# Shaping a helical minibinder against a Cryobacterium DNA-binding protein

The starting design is a 71-residue minibinder that lays two helices against a largely helical surface of its target, a DNA-binding protein from Cryobacterium.

Target sequence: MSNAEHGTDNDAGGSSTSPGTNEAGSTGTGGTQTGGTEAIVPVPHAAGQSSEQRARKAEQESRLQLLRSKAAVARSEVDAMAAMRLDPETLEDLLINATPSEAARLRKSEHAISERVAEARARADAAEAEYEQAVLDEFDEAER

Starting design: DIESELEEEVYNTLDGYAEFVSERLKSLGGKNDELKERMIMQFRTFIRPILKKLDDDDEEKLEVILERLLQ

This is the structural model for those sequences.
Amino acid sequence: MSNAEHGTDNDAGGSSTSPGTNEAGSTGTGGTQTGGTEAIVPVPHAAGQSSEQRARKAEQESRLQLLRSKAAVARSEVDAMAAMRLDPETLEDLLINATPSEAARLRKSEHAISERVAEARARADAAEAEYEQAVLDEFDEAER
Amino acid sequence: DIESELEEEVYNTLDGYAEFVSERLKSLGGKNDELKERMIMQFRTFIRPILKKLDDDDEEKLEVILERLLQ
Repeated sequence: MSNAEHGTDNDAGGSSTSPGTNEAGSTGTGGTQTGGTEAIVPVPHAAGQSSEQRARKAEQESRLQLLRSKAAVARSEVDAMAAMRLDPETLEDLLINATPSEAARLRKSEHAISERVAEARARADAAEAEYEQAVLDEFDEAER
Repeated sequence: DIESELEEEVYNTLDGYAEFVSERLKSLGGKNDELKERMIMQFRTFIRPILKKLDDDDEEKLEVILERLLQ
């Protein structure tokens, strides 16, 4: 029972970005690297990335892919909404055949549609900006 | 898990787009067959490639969604 916190000798209890605060039984992954063997080791770790650095990079890549996909979906929505605008000749033909009540609704709808497209465009711009900022943040870390 | 988060984002976007299309059709009064067909085709063009990536070709689901939204 000495150092009853032996579970903490696992790096799973470390401050790494390990998911889950309790690694849920740590399935035998821990412990190997805790223990001041540091002086002996600068072996392939030092030549490449540590396993902690690889995990963090994989999470960053997954986040970048998610942000990129969200931005693409938002931009597709803008394009789909904008395509539903009526060109002037089509609008005129519809108005010629419309009752006064139908014409009023149609004109109001056409006037308001550009505002709805602009709102969708703002969401797409924000999502694209978030992706671009995340890319820049990754470059800044790499150049340090 | 990325696919799950993207799937949720896609369905939320489709719901918003479906409401937009429904409002558009209401403003037209339901008389404009050419425009209605164009809106349906736009909806299919927008969602088909997305659904294909999430699911393997679920045309029946697409048609149910279209019918519900364009009523």

Helix 1 of the binder runs along the target from Ser62 to Met84. Its Tyr17, Phe20 and Val21 gather around the target's Met81 and Met84, while its Glu23 and Arg24 form salt bridges with the target's Arg116 and Glu110, respectively. Helix 2 lies alongside, bringing binder Leu35, Met39 and Phe46 into the interface.

All structures here, and all judgments of whether binding rises, falls or holds, are computed rather than measured. Each mutant is built on the best design so far, called the reference, and compared with it.

## The rim of the interface

With the starting design as the baseline, N32F keeps predicted affinity about level. Asn32, in the loop after binder helix 1, only grazes the target's Leu94, whereas phenylalanine rests against it. The pairing is chemically sensible, but a hydrophobic contact made from a peripheral loop may be worth little. The edit is not kept.

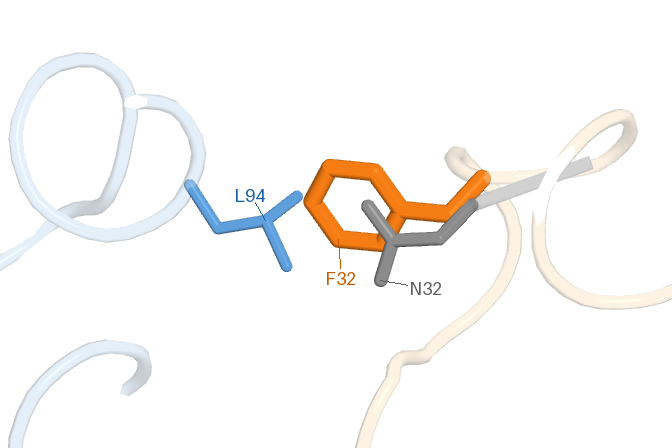
N32F beside target Leu94, with the old side chain in gray, the new one in orange and the target in blue. Each close-up shows one of several predicted models, with close polar atoms joined by dashes; the text goes by what most predictions agree on, which may be fewer bonds.

The modeled complex suggests that I2D leaves binding essentially unchanged. Near the start of binder helix 1, Ile2 leans on target Ser62. Aspartate hydrogen-bonds to that serine and also touches target Leu66, apparently an even trade. The reference retains Ile2.

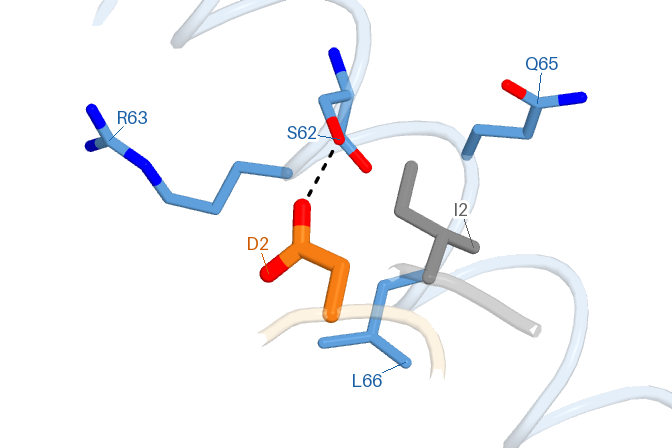
I2D with target Ser62, Arg63, Gln65 and Leu66.

With E5D, R24Y and K31Q together, predicted engagement with the target fades sharply. In the reference, binder Glu5 lies against target Leu66, and binder Lys31 pairs with target Glu102. Binder Arg24 hydrogen-bonds to the target's Met84 backbone and Ser109, pairs with Glu110 and touches Ile113. The mutant cannot be placed reliably, so its contacts are unknown. A rigid tyrosine ring may fit poorly where a flexible arginine lay, but no single edit can be blamed. All three are dropped.

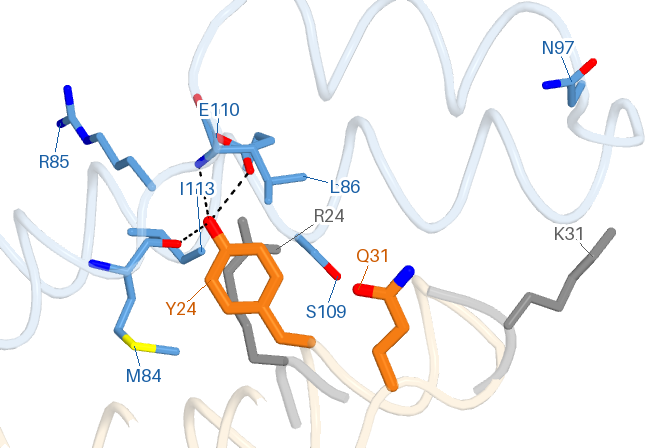
R24Y and K31Q with target residues including Met84, Asn97, Ser109, Glu110 and Ile113.

Consider K53E, which is predicted to improve binding. Lys53, on binder helix 2, has no lasting contact with the target. Glutamate hydrogen-bonds to target Ser69 and nestles against both it and Val73, while binder Ile50 gains contact with target Ser76. A carboxylate is a good acceptor for a serine hydroxyl, and it plausibly secures this end of the helix. This mutant becomes the reference.

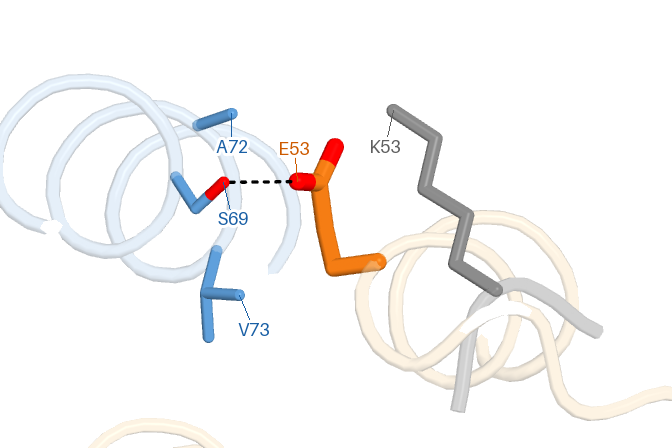
K53E with target Ser69, Ala72 and Val73, the old binder superimposed on the new pose.

## Helix 2 and the outlying charges

Against this new baseline, M39W lowers predicted affinity. Binder Met39 rests on target Met84, and tryptophan keeps that contact while reaching target Leu86. Binder Arg24 also settles against Met84, but binder Glu53 loses its packing against target Ser69 and Val73. The bulky indole may shift helix 2 enough that a local gain costs contact farther along. The edit is discarded.

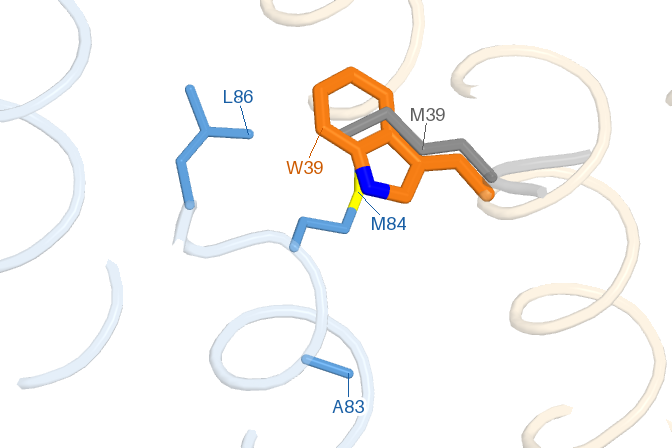
M39W with target Ala83, Met84 and Leu86, the old binder superimposed on the new pose.

Modeling suggests that R24D, L35A and I50E together loosen binding greatly. No dependable pose emerges, so only the old contacts offer clues. Aspartate puts a negative charge where binder Arg24 paired with target Glu110. Alanine removes most of the side chain with which binder Leu35 covered target Leu86 and Thr90, and glutamate brings charge to where binder Ile50 met target Ser76. Any of these could contribute, and none is carried forward.

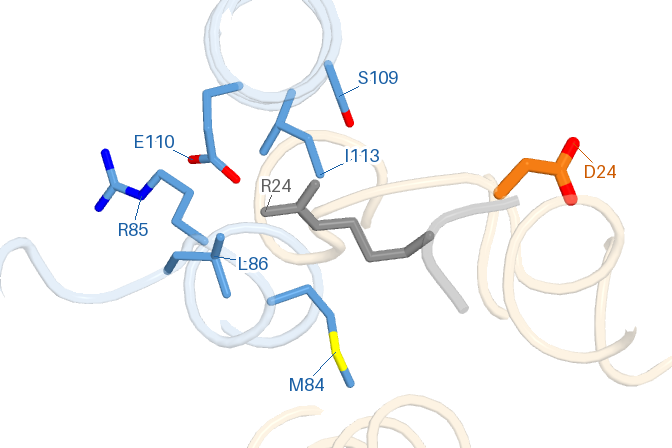
R24D with target residues including Met84, Ser109, Glu110 and Ile113, the mutant superimposed on the earlier design's pose.

The E3S mutant's engagement is expected to remain steady. Neither glutamate nor serine at this early position in binder helix 1 makes a persistent contact with the target, which probably explains the indifference. The reference stands.

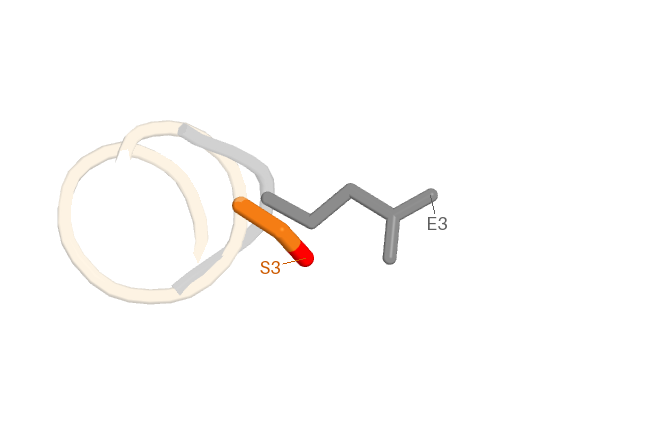
E3S on the binder, with no target residue near enough to be drawn.

Next comes K31D, which leaves computed binding much as it was. The salt bridge from Lys31 in the binder's loop to target Glu102 disappears, and aspartate finds no stable partner. Elsewhere, binder Glu53 picks up contact with target Ala72. Salt bridges exposed to water often contribute little, and this one seems dispensable even when the charge is reversed. Lys31 stays.

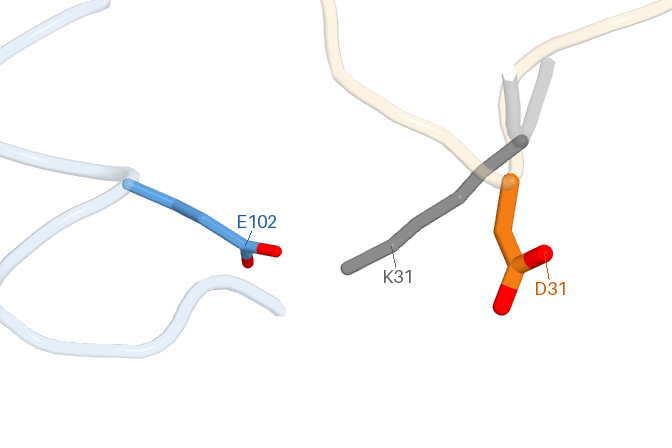
K31D with target Glu102.

Relative to the reference, Q42P lowers predicted affinity steeply. Gln42, within binder helix 2, only brushes target Ala83 and Met84, whereas proline sits against both and against Ala80. Binder Leu35 and Arg38 gain contacts too, but helix 1 suffers: its Glu5 leaves target Lys70, and its Tyr17 and Ser27 lose hydrogen bonds to the target's Ala80 backbone and Ser109. Proline lacks the amide hydrogen that a helix needs, so it may distort helix 2 and unsettle its neighbor. The edit is rejected.

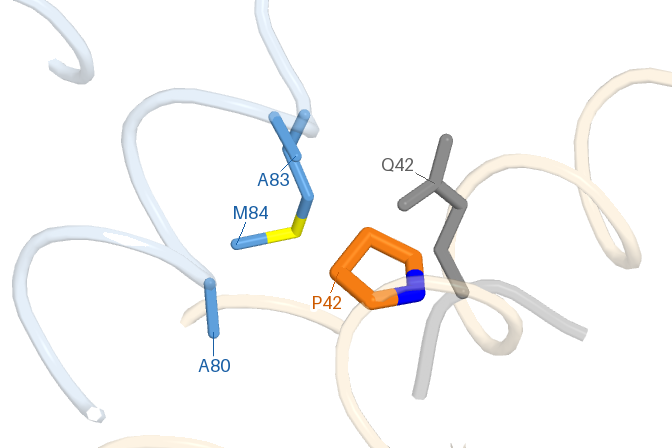
Q42P with target Ala80, Ala83 and Met84.

The modeled complex indicates much looser binding when E23D, Q42W and F46P are combined. The shorter Asp23 loses the salt bridge to target Arg116, and binder Trp42 finds no steady contact. Binder Phe46 had covered target Asp79, Ala80 and Ala83, while proline merely skims target Ser76. Binder Glu5, Ser27 and Glu53 also lose contacts. Trading an interface ring for a mid-helix proline is a plausible cause, though the edits are not tested separately. The reference is unchanged.

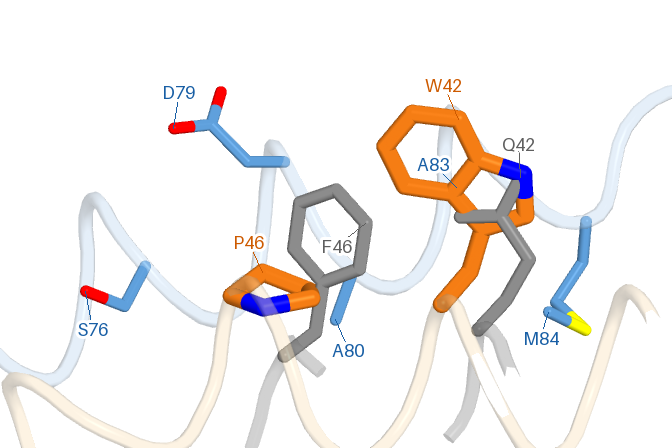
F46P and Q42W with target Ser76, Asp79, Ala80, Ala83 and Met84.

## The methionine patch and its adjoining loop

The F20Y mutant's predicted engagement holds about steady. Phe20, on binder helix 1, lies among the target's Met81, Met84, Ile113 and Arg116. Tyrosine preserves this packing and adds a hydrogen bond to the Met81 backbone. Binder Met39 reaches target Leu86, but binder Ser27 loses its bond to target Ser109. The shared aromatic ring seems to do the main work, and the reference keeps Phe20.

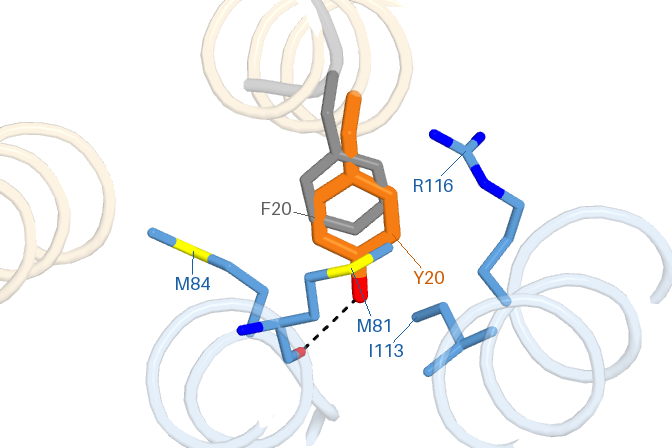
F20Y with target Met81, Met84, Ile113 and Arg116.

Now take R24Q, which is expected to improve binding. Glutamine retains the hydrogen bond to target Ser109 and lies against Met84, giving up arginine's bond to the Met84 backbone, its salt bridge with Glu110 and its packing with Leu86 and Ile113. Binder Tyr17 and Ser27 also lose hydrogen bonds. In return, the backbone of binder Gly16 bonds to target Arg116, binder Phe20 reaches target Ala112, and binder Leu28 meets target Leu106. A smaller, neutral side chain that still reaches Ser109 may let helix 1 seat better. R24Q joins K53E in the reference.

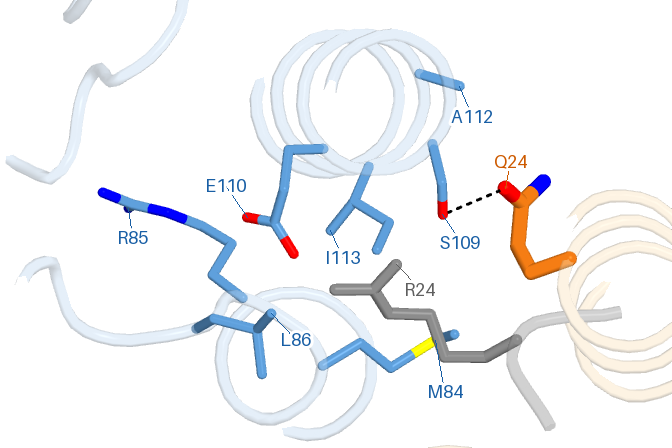
R24Q with target residues including Met84, Ser109, Glu110, Ala112 and Ile113.

From that baseline, R38M greatly reduces predicted affinity. In the reference, Arg38 on binder helix 2 hydrogen-bonds to the backbone of target Ala83 and Arg85, where a helix gives way to a loop. Methionine cannot donate such bonds and makes only glancing contact with target Leu86. Exposed carbonyls at the end of a helix suit a positively charged donor, which may explain the cost. Arg38 is retained.

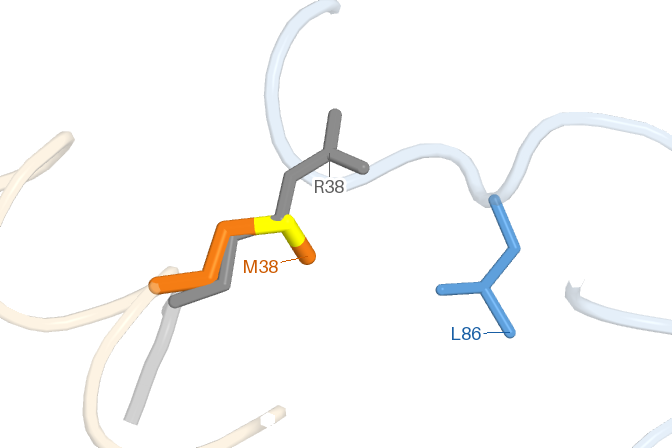
R38M with target Leu86, the old binder superimposed on the new pose.

The model suggests that F20L loosens binding. Leucine still touches target Met81, Met84 and Arg116 but falls short of Ala112 and Ile113. Although binder Tyr17, Gln24 and Ser27 make new contacts, the links from binder Gly16, Gln24 and Leu28 to target Arg116, Ser109 and Leu106, respectively, are lost. Since tyrosine is tolerated here, the site appears to need the reach of an aromatic ring as well as hydrophobicity. The edit is set aside.

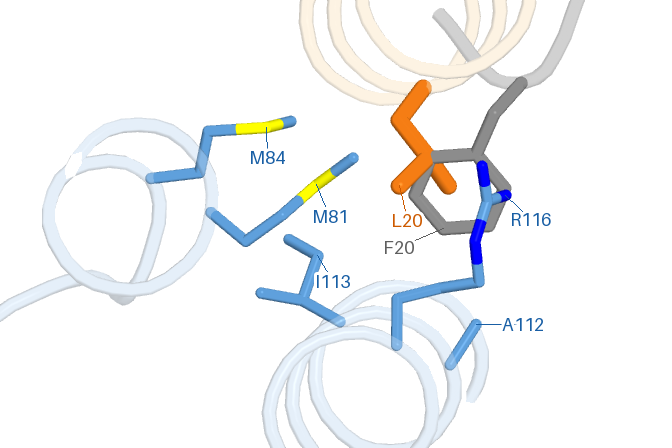
F20L with target Met81, Met84, Ala112, Ile113 and Arg116.

## The target helix around Val73

The T13Q mutant's computed engagement falls away sharply. Thr13, on binder helix 1, tucks against target Val73 and Glu77, and with glutamine there the binder has no trustworthy placement. The longer side chain may not fit where the helices approach each other, but there are no new contacts to confirm this. Thr13 remains.

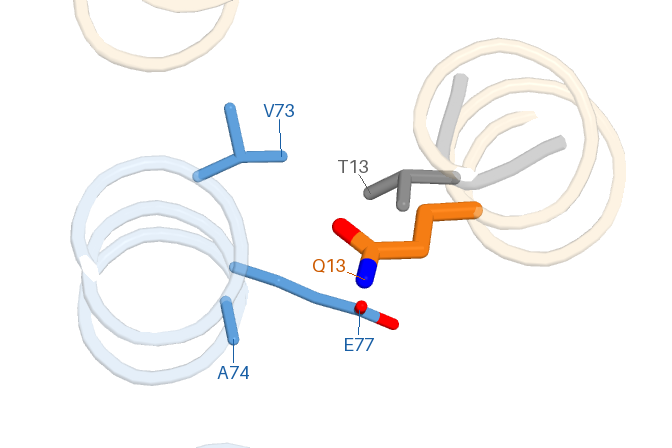
T13Q with target Val73, Ala74 and Glu77.

Consider M39F, P49K and I50L, which together are predicted to improve binding. All lie on binder helix 2. Phe39 keeps methionine's contact with target Met84, using a smaller ring than the tryptophan tried earlier. Pro49 scarcely reached target Ser76, whereas lysine lies along it and forms a salt bridge with target Asp79. Leu50 turns isoleucine's faint contact with target Val73 into real packing. Binder Tyr17 regains its bond to the target's Ala80 backbone and meets Met84, binder Phe46 trades target Asp79 and Ala83 for Ser76, and binder Gln42 loses a bond to the Ala83 backbone. Removing proline may also steady the helix, but the credit belongs to the set. All three edits are kept.

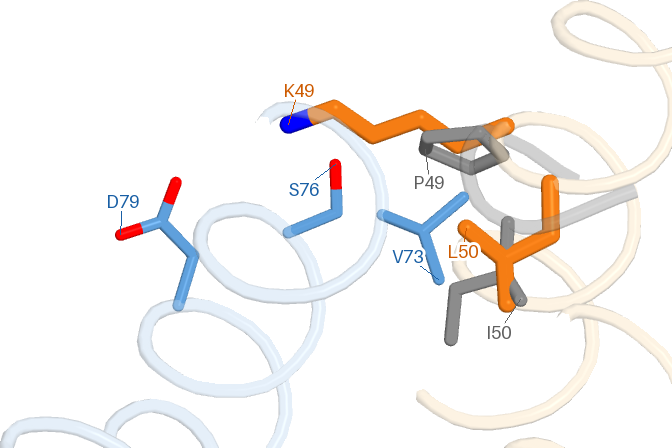
I50L and P49K with target Val73, Ser76 and Asp79.

## The interface as a whole

The best design overall carries R24Q, M39F, P49K, I50L and K53E. It is predicted to bind far better than the starting design, and its interface is modeled with confidence.

Final design: DIESELEEEVYNTLDGYAEFVSEQLKSLGGKNDELKERFIMQFRTFIRKLLKELDDDDEEKLEVILERLLQ

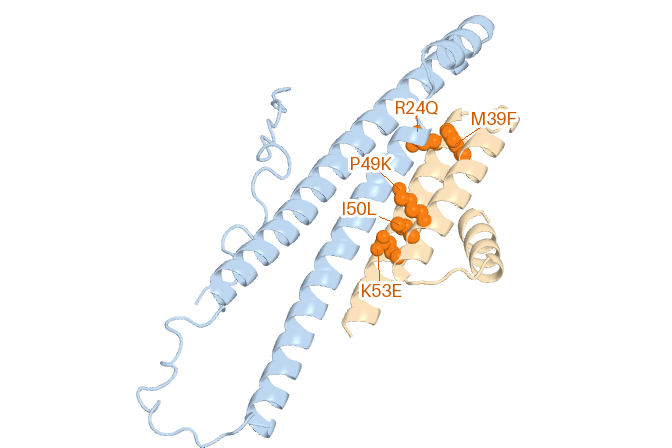
The final complex, with the target in pale blue, the binder in pale orange and the side chains that differ from the start as orange spheres.

The predictions favor a binder that covers the target's Met81 and Met84 with a hydrophobic cluster, here Tyr17, Phe20, Val21 and Phe39. Binder position 20 does best with an aromatic ring, either phenylalanine or tyrosine, while position 39 accommodates methionine or, in the combination tested, phenylalanine. Beside this cluster, glutamine is preferred to arginine at binder position 24. Arginine is strongly preferred to methionine at 38, although in the final model it rests on target Leu86 without its earlier backbone bonds, so the reason is uncertain.

Along the target helix from Ser69 to Ala80, the favored binder has a compact threonine at 13, phenylalanine at 46 and a glutamate at 53 that accepts a hydrogen bond from target Ser69. Lys49, facing target Asp79, and Leu50, facing target Val73, are supported as part of a group. The single edits tried at binder positions 2, 3, 31 and 32 make little difference.

The predictions disfavor new prolines within helix 2, tryptophan at 39, leucine at 20 and glutamine at 13. Tyrosine and aspartate at 24 are also suspect, though they appear only alongside other edits. An added local contact is not enough on this target: the favored designs keep both binder helices seated along their length.